# Shaping a nanobody against an archaeal UPF0147 protein

A lone tyrosine, the only aromatic residue in the site, stands out on the largely helical surface of this target, a UPF0147 family protein from Archaea. The binder is a nanobody (VHH) of 125 residues.

Target: MTSVDEVITLLKEISEDPHATKNTKSKIEGIIKILSAEEELSMRLNKASHELDELASNSDIDSYTRTQLLGVVSALETVDEE

Starting nanobody: QVQLQESGGGLVQPGGSLRLSCAASGFTVSEYPVGWFRQAPGKEREFVAASFGRVGETNYADSVKGRFTISTDNAKNTVYLQMNSLNSGDTAVYYCAALLRFLGLILSPSSYDYWGQGTQVTVSS

Every structure and outcome here is computed, with changes judged by a predicted interface score and none measured at the bench. Numbering runs sequentially along each chain, without an antibody scheme.

The nanobody's CDR2 loop starts out along the target helix carrying Ser63, Tyr64, Arg66, Thr67, Leu70 and Ser74. Its CDR3 loop touches that helix and another carrying Glu6, Leu10, Glu13 and Ile14. Each round changes the baseline, meaning the best design so far, and is compared with it. All changes are in the nanobody.

## The nonpolar side chains and the polar edge of CDR2

Round 1. What happens with p.Phe52Arg + p.Phe102Leu?

Result: The variant is expected to be a weaker binder, and the baseline stays. Phe52 in CDR2 only grazes the target's Thr67 and Gly71, while Phe102 in CDR3 rests on its Ser74 and Ala75. With one ring exchanged for a charge and the other for a smaller side chain, no reliable pose emerges. Either change could be responsible.

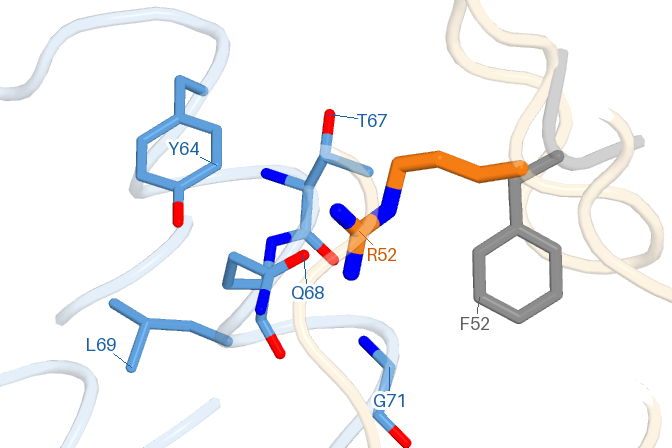
The change p.Phe52Arg, laid onto the baseline pose near target Thr67 and Gly71, with the old side chain gray, the new one orange and target residues blue. Here and below, any dashes link polar atoms that lie close in one sampled model; the text counts only contacts that most of the models share.

Round 2. How does p.Phe102Leu + p.Leu105Ser fare?

Result: It is inferior by the score and is set aside. Leu105 in CDR3 lies against the target's Leu10, Glu13 and Ile14, a largely greasy patch that a small, polar serine would cover poorly. Position 102 also loses its ring, however, and the uncertain placement of the variant leaves the two effects entangled.

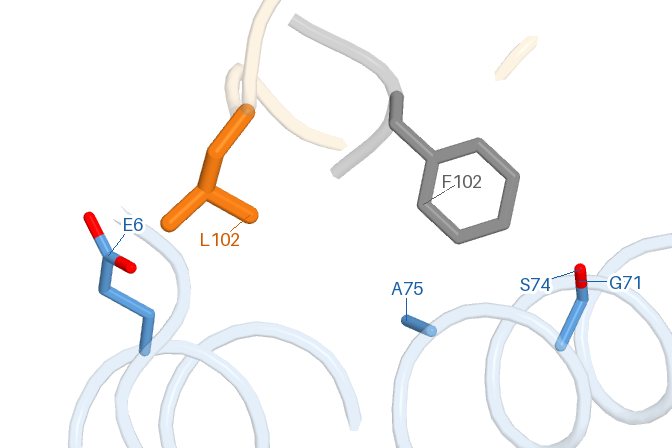
The change p.Phe102Leu, laid onto the baseline pose beside target Ser74 and Ala75.

Round 3. What comes of p.Phe52Val + p.Glu57Ala?

Result: A weaker binder is expected, so neither change is kept. Glu57 in CDR2 forms a salt bridge with the target's Arg66, hydrogen-bonds to its Thr67 and leans on Thr67 and Leu70. Alanine can make neither polar bond, and valine shrinks position 52 as well. The variant finds no dependable position on the target.

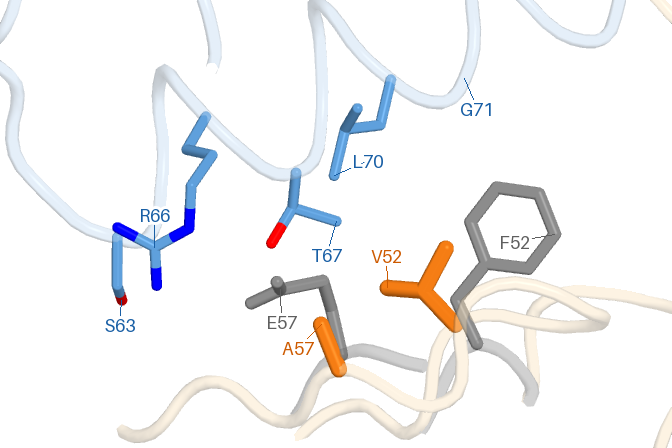
The changes p.Phe52Val + p.Glu57Ala, laid onto the baseline pose near target Arg66, Thr67 and Leu70.

Round 4. What does p.Leu105Ser do alone?

Result: This variant is inferior by the score and is dropped. Its pose is unresolved, so serine's contacts are unknown. The single change does suggest that leucine's nonpolar cover over the target's Leu10 and Ile14 matters.

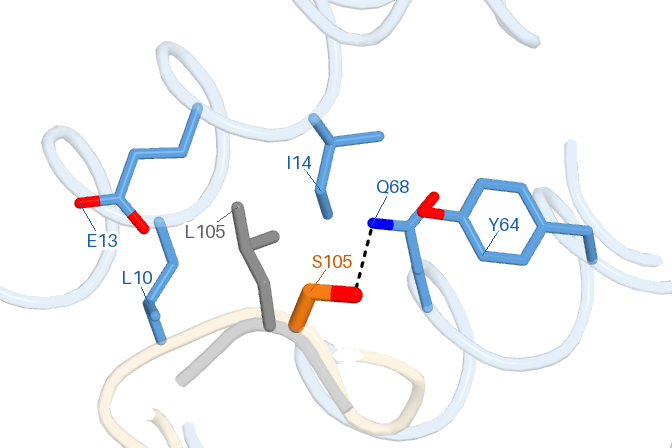
The change p.Leu105Ser, with target Leu10, Glu13 and Ile14.

Round 5. And p.Asn59Val?

Result: The baseline remains, as valine is expected to make a weaker binder. Asn59 in CDR2 hydrogen-bonds to the target's Ser63 and Thr67 and to the backbone of Tyr64, against which it also sits. Valine is similar in size but has no polar group, which probably explains why no convincing complex is predicted.

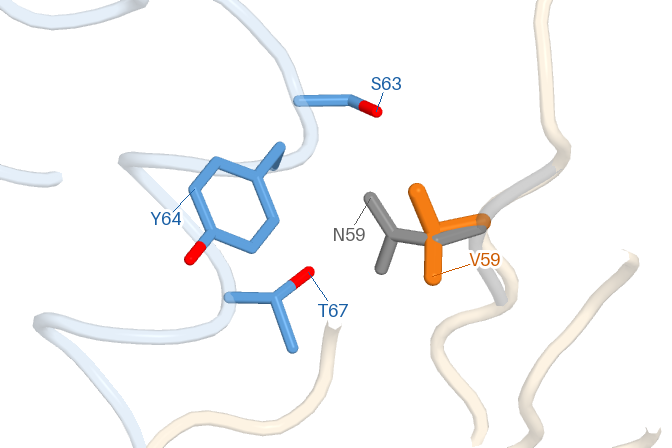
The change p.Asn59Val, laid onto the baseline pose by target Ser63, Tyr64 and Thr67.

Round 6. Where does p.Glu57Asp + p.Asn59Gly lead?

Result: The pair is inferior by the score and goes no further. Aspartate keeps the charge but has less reach toward the target's Arg66, and glycine removes the amide that bonds to its Ser63 and Thr67. With two changes and no trustworthy pose, the cause stays open.

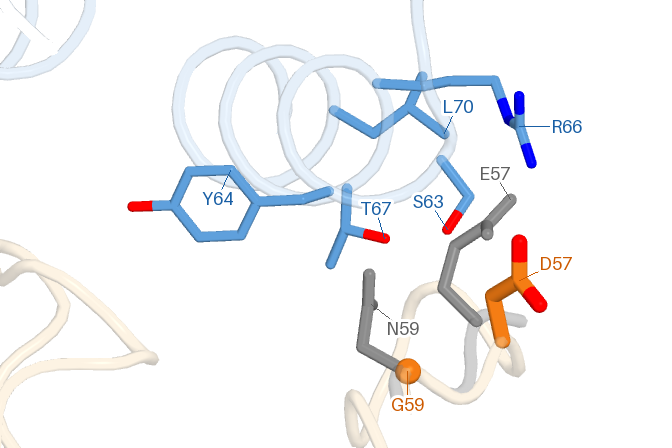
The changes p.Glu57Asp + p.Asn59Gly, laid onto the baseline pose near target Ser63, Arg66 and Thr67.

## Around the target's Tyr64, Arg66 and Ser74

Round 7. What is the effect of p.Arg54Leu + p.Leu107Gly?

Result: The variant is expected to be a much stronger binder and becomes the baseline. In CDR2, Arg54's hydrogen bond to the target's Ser74 gives way to a faint touch from leucine. In CDR3, Leu107 lies against the target's Tyr64, whereas Gly107 hydrogen-bonds to it through the backbone.

Elsewhere, the nanobody's Thr58 gains a backbone hydrogen bond to target Ser63 and its Arg101 a salt bridge to target Glu6, while its Glu57 leaves target Leu70. The loops may be seated better, though this round alone cannot say which change does it.

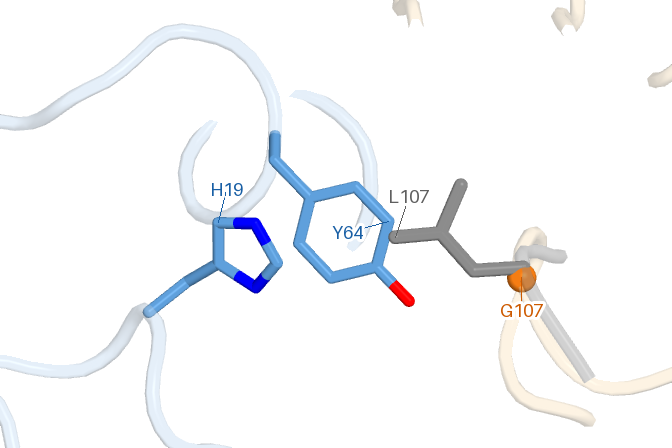
The change p.Leu107Gly, with target His19 and Tyr64.

Round 8. What about p.Gly107Ser?

Result: Serine is far inferior by the score, and glycine stays. The backbone bond to the target's Tyr64 cannot be confirmed, because the variant has no clear pose. Even a small side chain may crowd this spot, or the loop may need backbone angles that glycine adopts most easily.

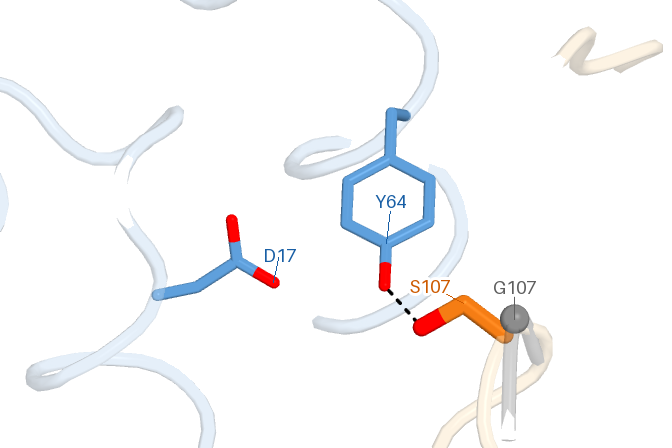
The change p.Gly107Ser, with target Asp17 and Tyr64.

Round 9. How does p.Glu57Thr compare?

Result: The two are about level by the score, and the baseline keeps Glu57. Glutamate lies against the target's Arg66 and Thr67, with a salt bridge to the former. Threonine gives up Arg66 but touches and hydrogen-bonds to Thr67. The salt bridge therefore seems replaceable, at least when another polar contact takes over.

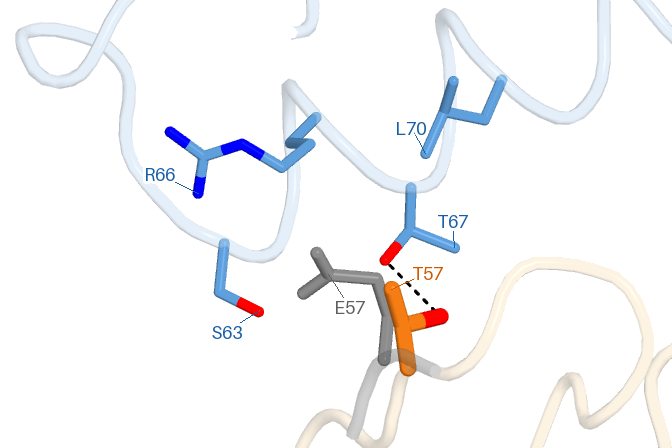
The change p.Glu57Thr, with target Arg66 and Thr67.

## The middle of CDR3 and the facing CDR2 residues

Round 10. What follows from p.Gly104Arg + p.Ile106Tyr?

Result: A much weaker binder is expected, and both changes are discarded. Gly104 just brushes the target's Leu10 and Gln68. Ile106 fits against its Tyr64, Thr67 and Gln68, with a backbone hydrogen bond to Gln68. The variant cannot be placed with confidence, perhaps because one or both larger side chains crowd the loop.

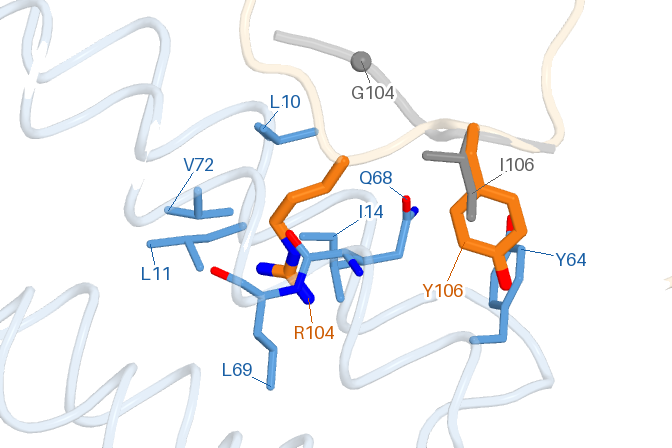
The changes p.Gly104Arg + p.Ile106Tyr, laid onto the baseline pose near target Leu10, Tyr64 and Gln68.

Round 11. What does p.Phe102Ser bring?

Result: It is far inferior by the score, so Phe102 remains. The ring covers the target's Ser74 and Ala75, whereas serine only skims its Met1 and Thr2. The nanobody's Leu103 picks up target Leu10, but the bond from Thr58 to target Ser63 and the salt bridge from Arg101 to target Glu6 both vanish. The ring may help position the wider interface.

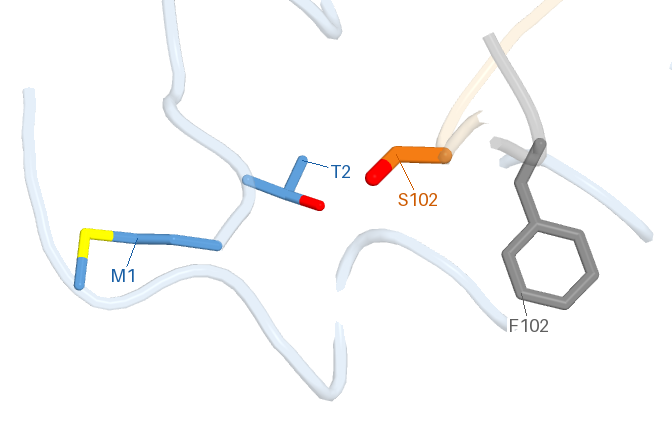
The change p.Phe102Ser, with the old nanobody laid onto the new pose by target Met1 and Thr2.

Round 12. How does p.Phe52Tyr + p.Glu57Gln turn out?

Result: The variant is expected to be a far weaker binder and is not kept. Phe52, which now rests on the target's Thr67, gains a hydroxyl, and Glu57 loses the charge that pairs with its Arg66. No firm pose results. Since threonine is tolerated at 57, lost charge alone seems an unlikely explanation, but neither change is isolated.

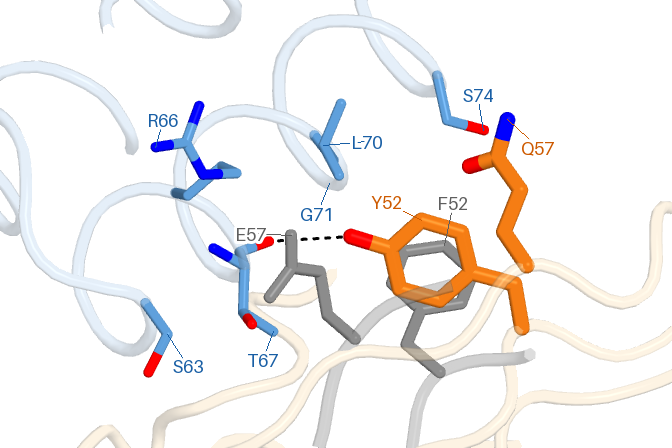
The changes p.Phe52Tyr + p.Glu57Gln, with target Arg66, Thr67 and Leu70.

Round 13. What happens with p.Leu105Ile + p.Ile106His?

Result: By the score the pair is far inferior, leaving the baseline in place. Leu105 lies on the target's Glu13 and Ile14, and Ile106 on its Tyr64, Thr67 and Gln68. Isoleucine branches closer to the backbone than leucine, and histidine is flat and polar. Either could spoil the fit, and the predicted complex is too uncertain to say which.

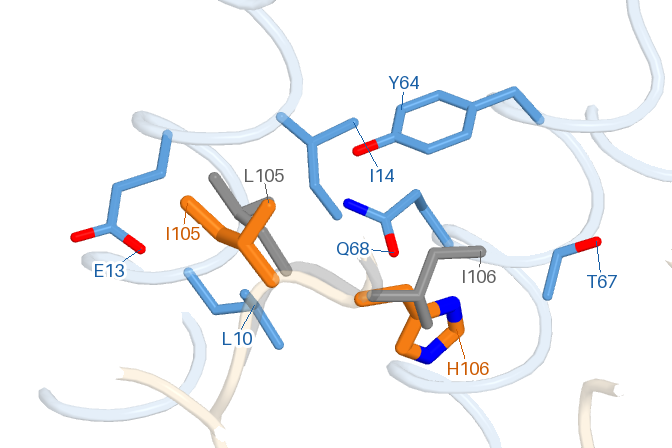
The changes p.Leu105Ile + p.Ile106His, laid onto the baseline pose near target Ile14, Tyr64 and Gln68.

## Near the target's acidic residues

Round 14. What is the outcome of p.Leu105Arg?

Result: Arginine is expected to give a much weaker binder and is rejected. It could in principle pair with the target's Glu13, which leucine touches along with Ile14, but no credible pose appears. As with serine, the likely problem is a polar group where the surface suits a nonpolar one.

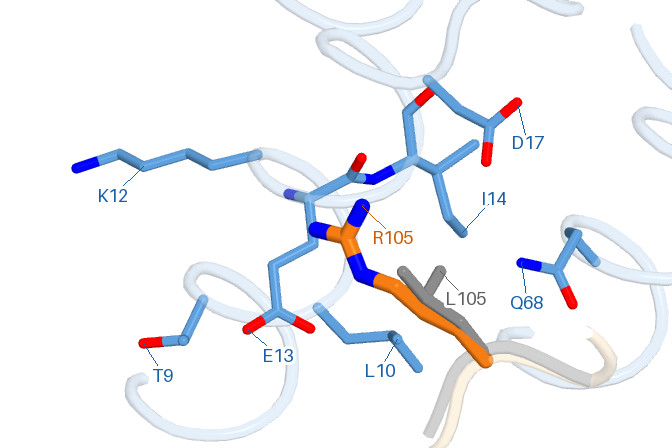
The change p.Leu105Arg, laid onto the baseline pose near target Leu10, Glu13 and Ile14.

Round 15. What is the outcome of p.Leu54Arg?

Result: This variant is superior by the score and is the new baseline. Leucine hardly reaches the target's Ser74, while the restored arginine hydrogen-bonds to it and forms a salt bridge with the target's Glu77. A long, positive side chain appears to suit this polar spot. Only Gly107 now differs from the start, so the gain in round 7 can be traced to it.

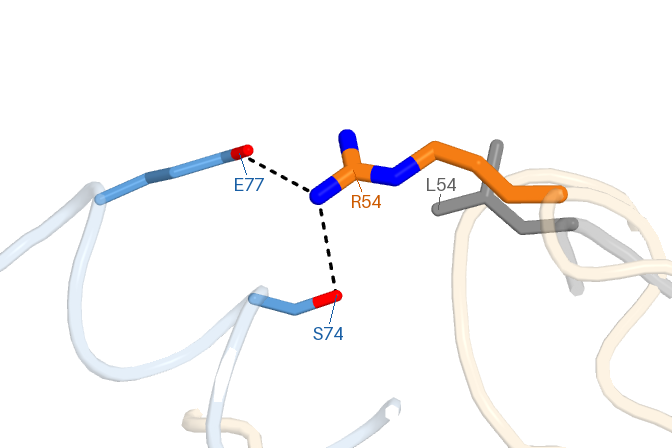
The change p.Leu54Arg, with target Ser74 and Glu77.

Round 16. How does p.Gly104Lys do?

Result: Glycine is retained, since a far weaker binder is expected with lysine. Both residues merely brush the target's Leu10 and Gln68, but other contacts move. The nanobody's Arg101 loses its bonds to target Glu6 and the Met1 backbone, and its Phe102 slips off target Ser74. New contacts from Glu57 to target Leu70 and from Asn59 to target Thr67 apparently fail to compensate. Lysine may be disturbing how CDR3 lies.

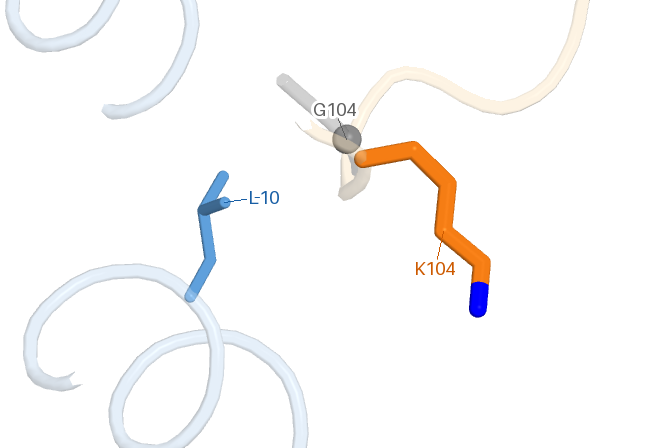
The change p.Gly104Lys, beside target Leu10.

## CDR3 from flank to center

Round 17. What does p.Ser111Gly do?

Result: It is far inferior by the score, and Ser111 stays. This CDR3 serine has no consistent contact with the target, yet the glycine variant lacks a dependable pose. Contacts do not explain the result, though added loop flexibility might.

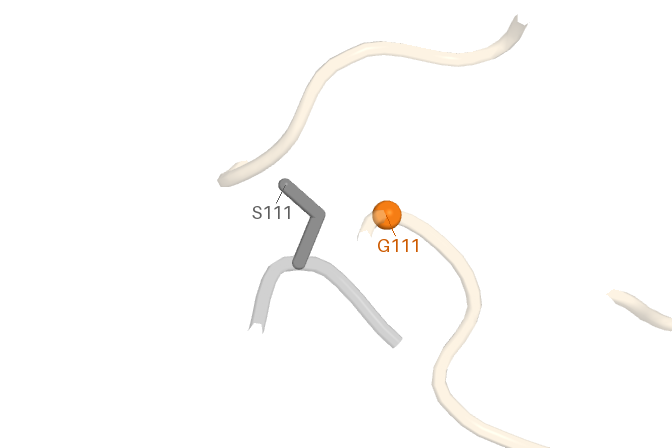
The change p.Ser111Gly, with no target residue close enough to be drawn.

Round 18. What comes of p.Phe52Leu + p.Leu105Ile?

Result: The pair is expected to be a much weaker binder and is not adopted. Phe52 sits on the target's Thr67, and Leu105 now meets its Glu13, Ile14 and Gln68. Both replacements are nonpolar, yet the pose is left in doubt. Shape seems to matter at one position at least.

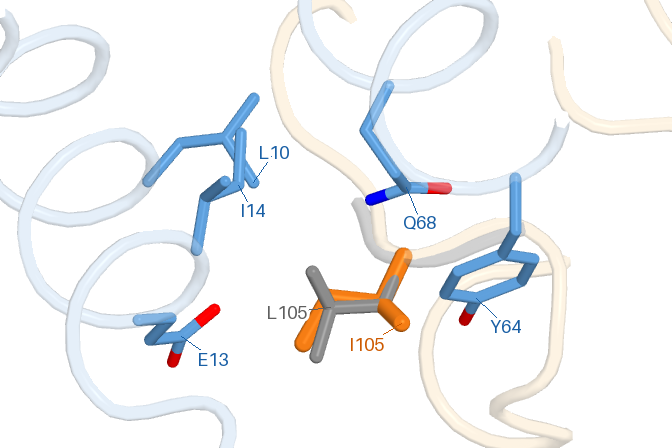
The change p.Leu105Ile, laid onto the baseline pose near target Glu13, Ile14 and Gln68.

Round 19. And p.Phe102Glu + p.Ile106Trp?

Result: The variant is far inferior by the score, and the baseline holds. The nanobody shifts on the target. Glu102 meets target Thr78 in place of Ser74 and Ala75. Trp106 lies on target Leu70, Gly71 and Ser74, giving up isoleucine's contacts with Thr67 and Gln68, backbone bond included.

The nanobody's Phe47, Phe52 and Tyr60 gain contacts with target Thr67, Leu70 and Ser63 respectively, while its Val55 leaves target Leu70 and its Glu57 no longer lies against Arg66 and Thr67. The new charge, the added bulk or both may drive the move.

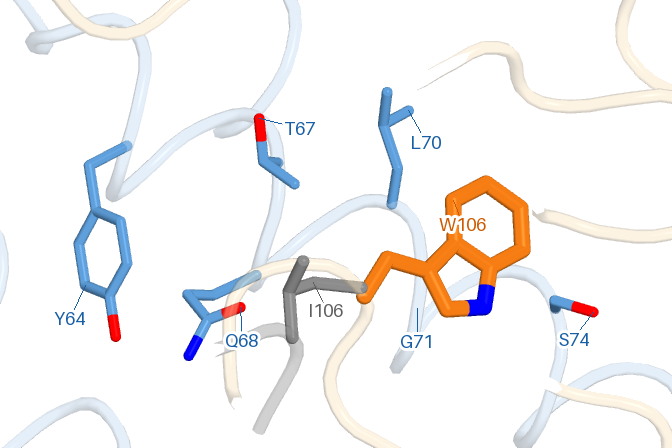
The change p.Ile106Trp, with target Thr67, Gln68, Leu70, Gly71 and Ser74.

## The whole interface

The best design comes from round 15 and differs from the start only by p.Leu107Gly. It is expected to be a much stronger binder than the starting nanobody, although its predicted interface is only moderately confident.

Final nanobody: QVQLQESGGGLVQPGGSLRLSCAASGFTVSEYPVGWFRQAPGKEREFVAASFGRVGETNYADSVKGRFTISTDNAKNTVYLQMNSLNSGDTAVYYCAALLRFLGLIGSPSSYDYWGQGTQVTVSS

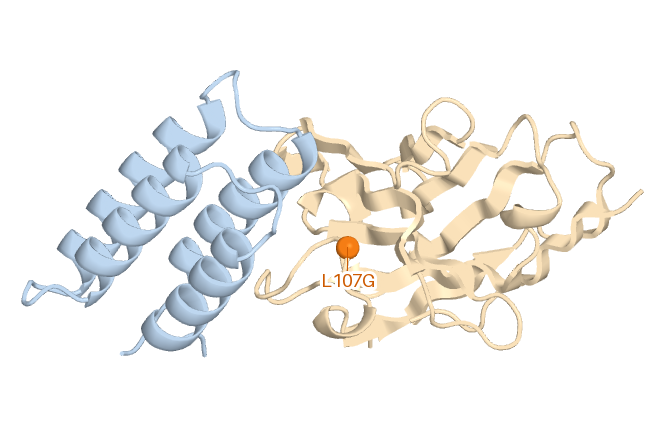
The final complex, with the target pale blue, the nanobody pale orange and the changed position as orange spheres.

What does this target want from a binder?

In CDR3, the predictions favor glycine at 107, whose backbone bonds to the target's Tyr64, and glycine at 104. They favor phenylalanine at 102 over target Ser74 and Ala75, and leucine at 105 against target Glu13, Ile14 and Gln68. Ile106 sits on target Thr67 and Gln68, though its replacements come only in pairs. Arg101 and Leu103, never varied, engage the target's N-terminal stretch around Glu6.

In CDR2, the predictions favor polar partners: arginine at 54 for target Ser74 and Glu77, asparagine at 59 for target Ser63 and Thr67, and either glutamate or threonine at 57. Phe52 and Val55 add nonpolar contact with target Thr67 and Leu70 respectively, but neither is tested alone.

The predictions argue against leucine or serine at 107, lysine at 104, serine at 102, polar or charged side chains at 105, and valine at 59. They also disfavor glycine at 111, even though that position makes no steady contact with the target.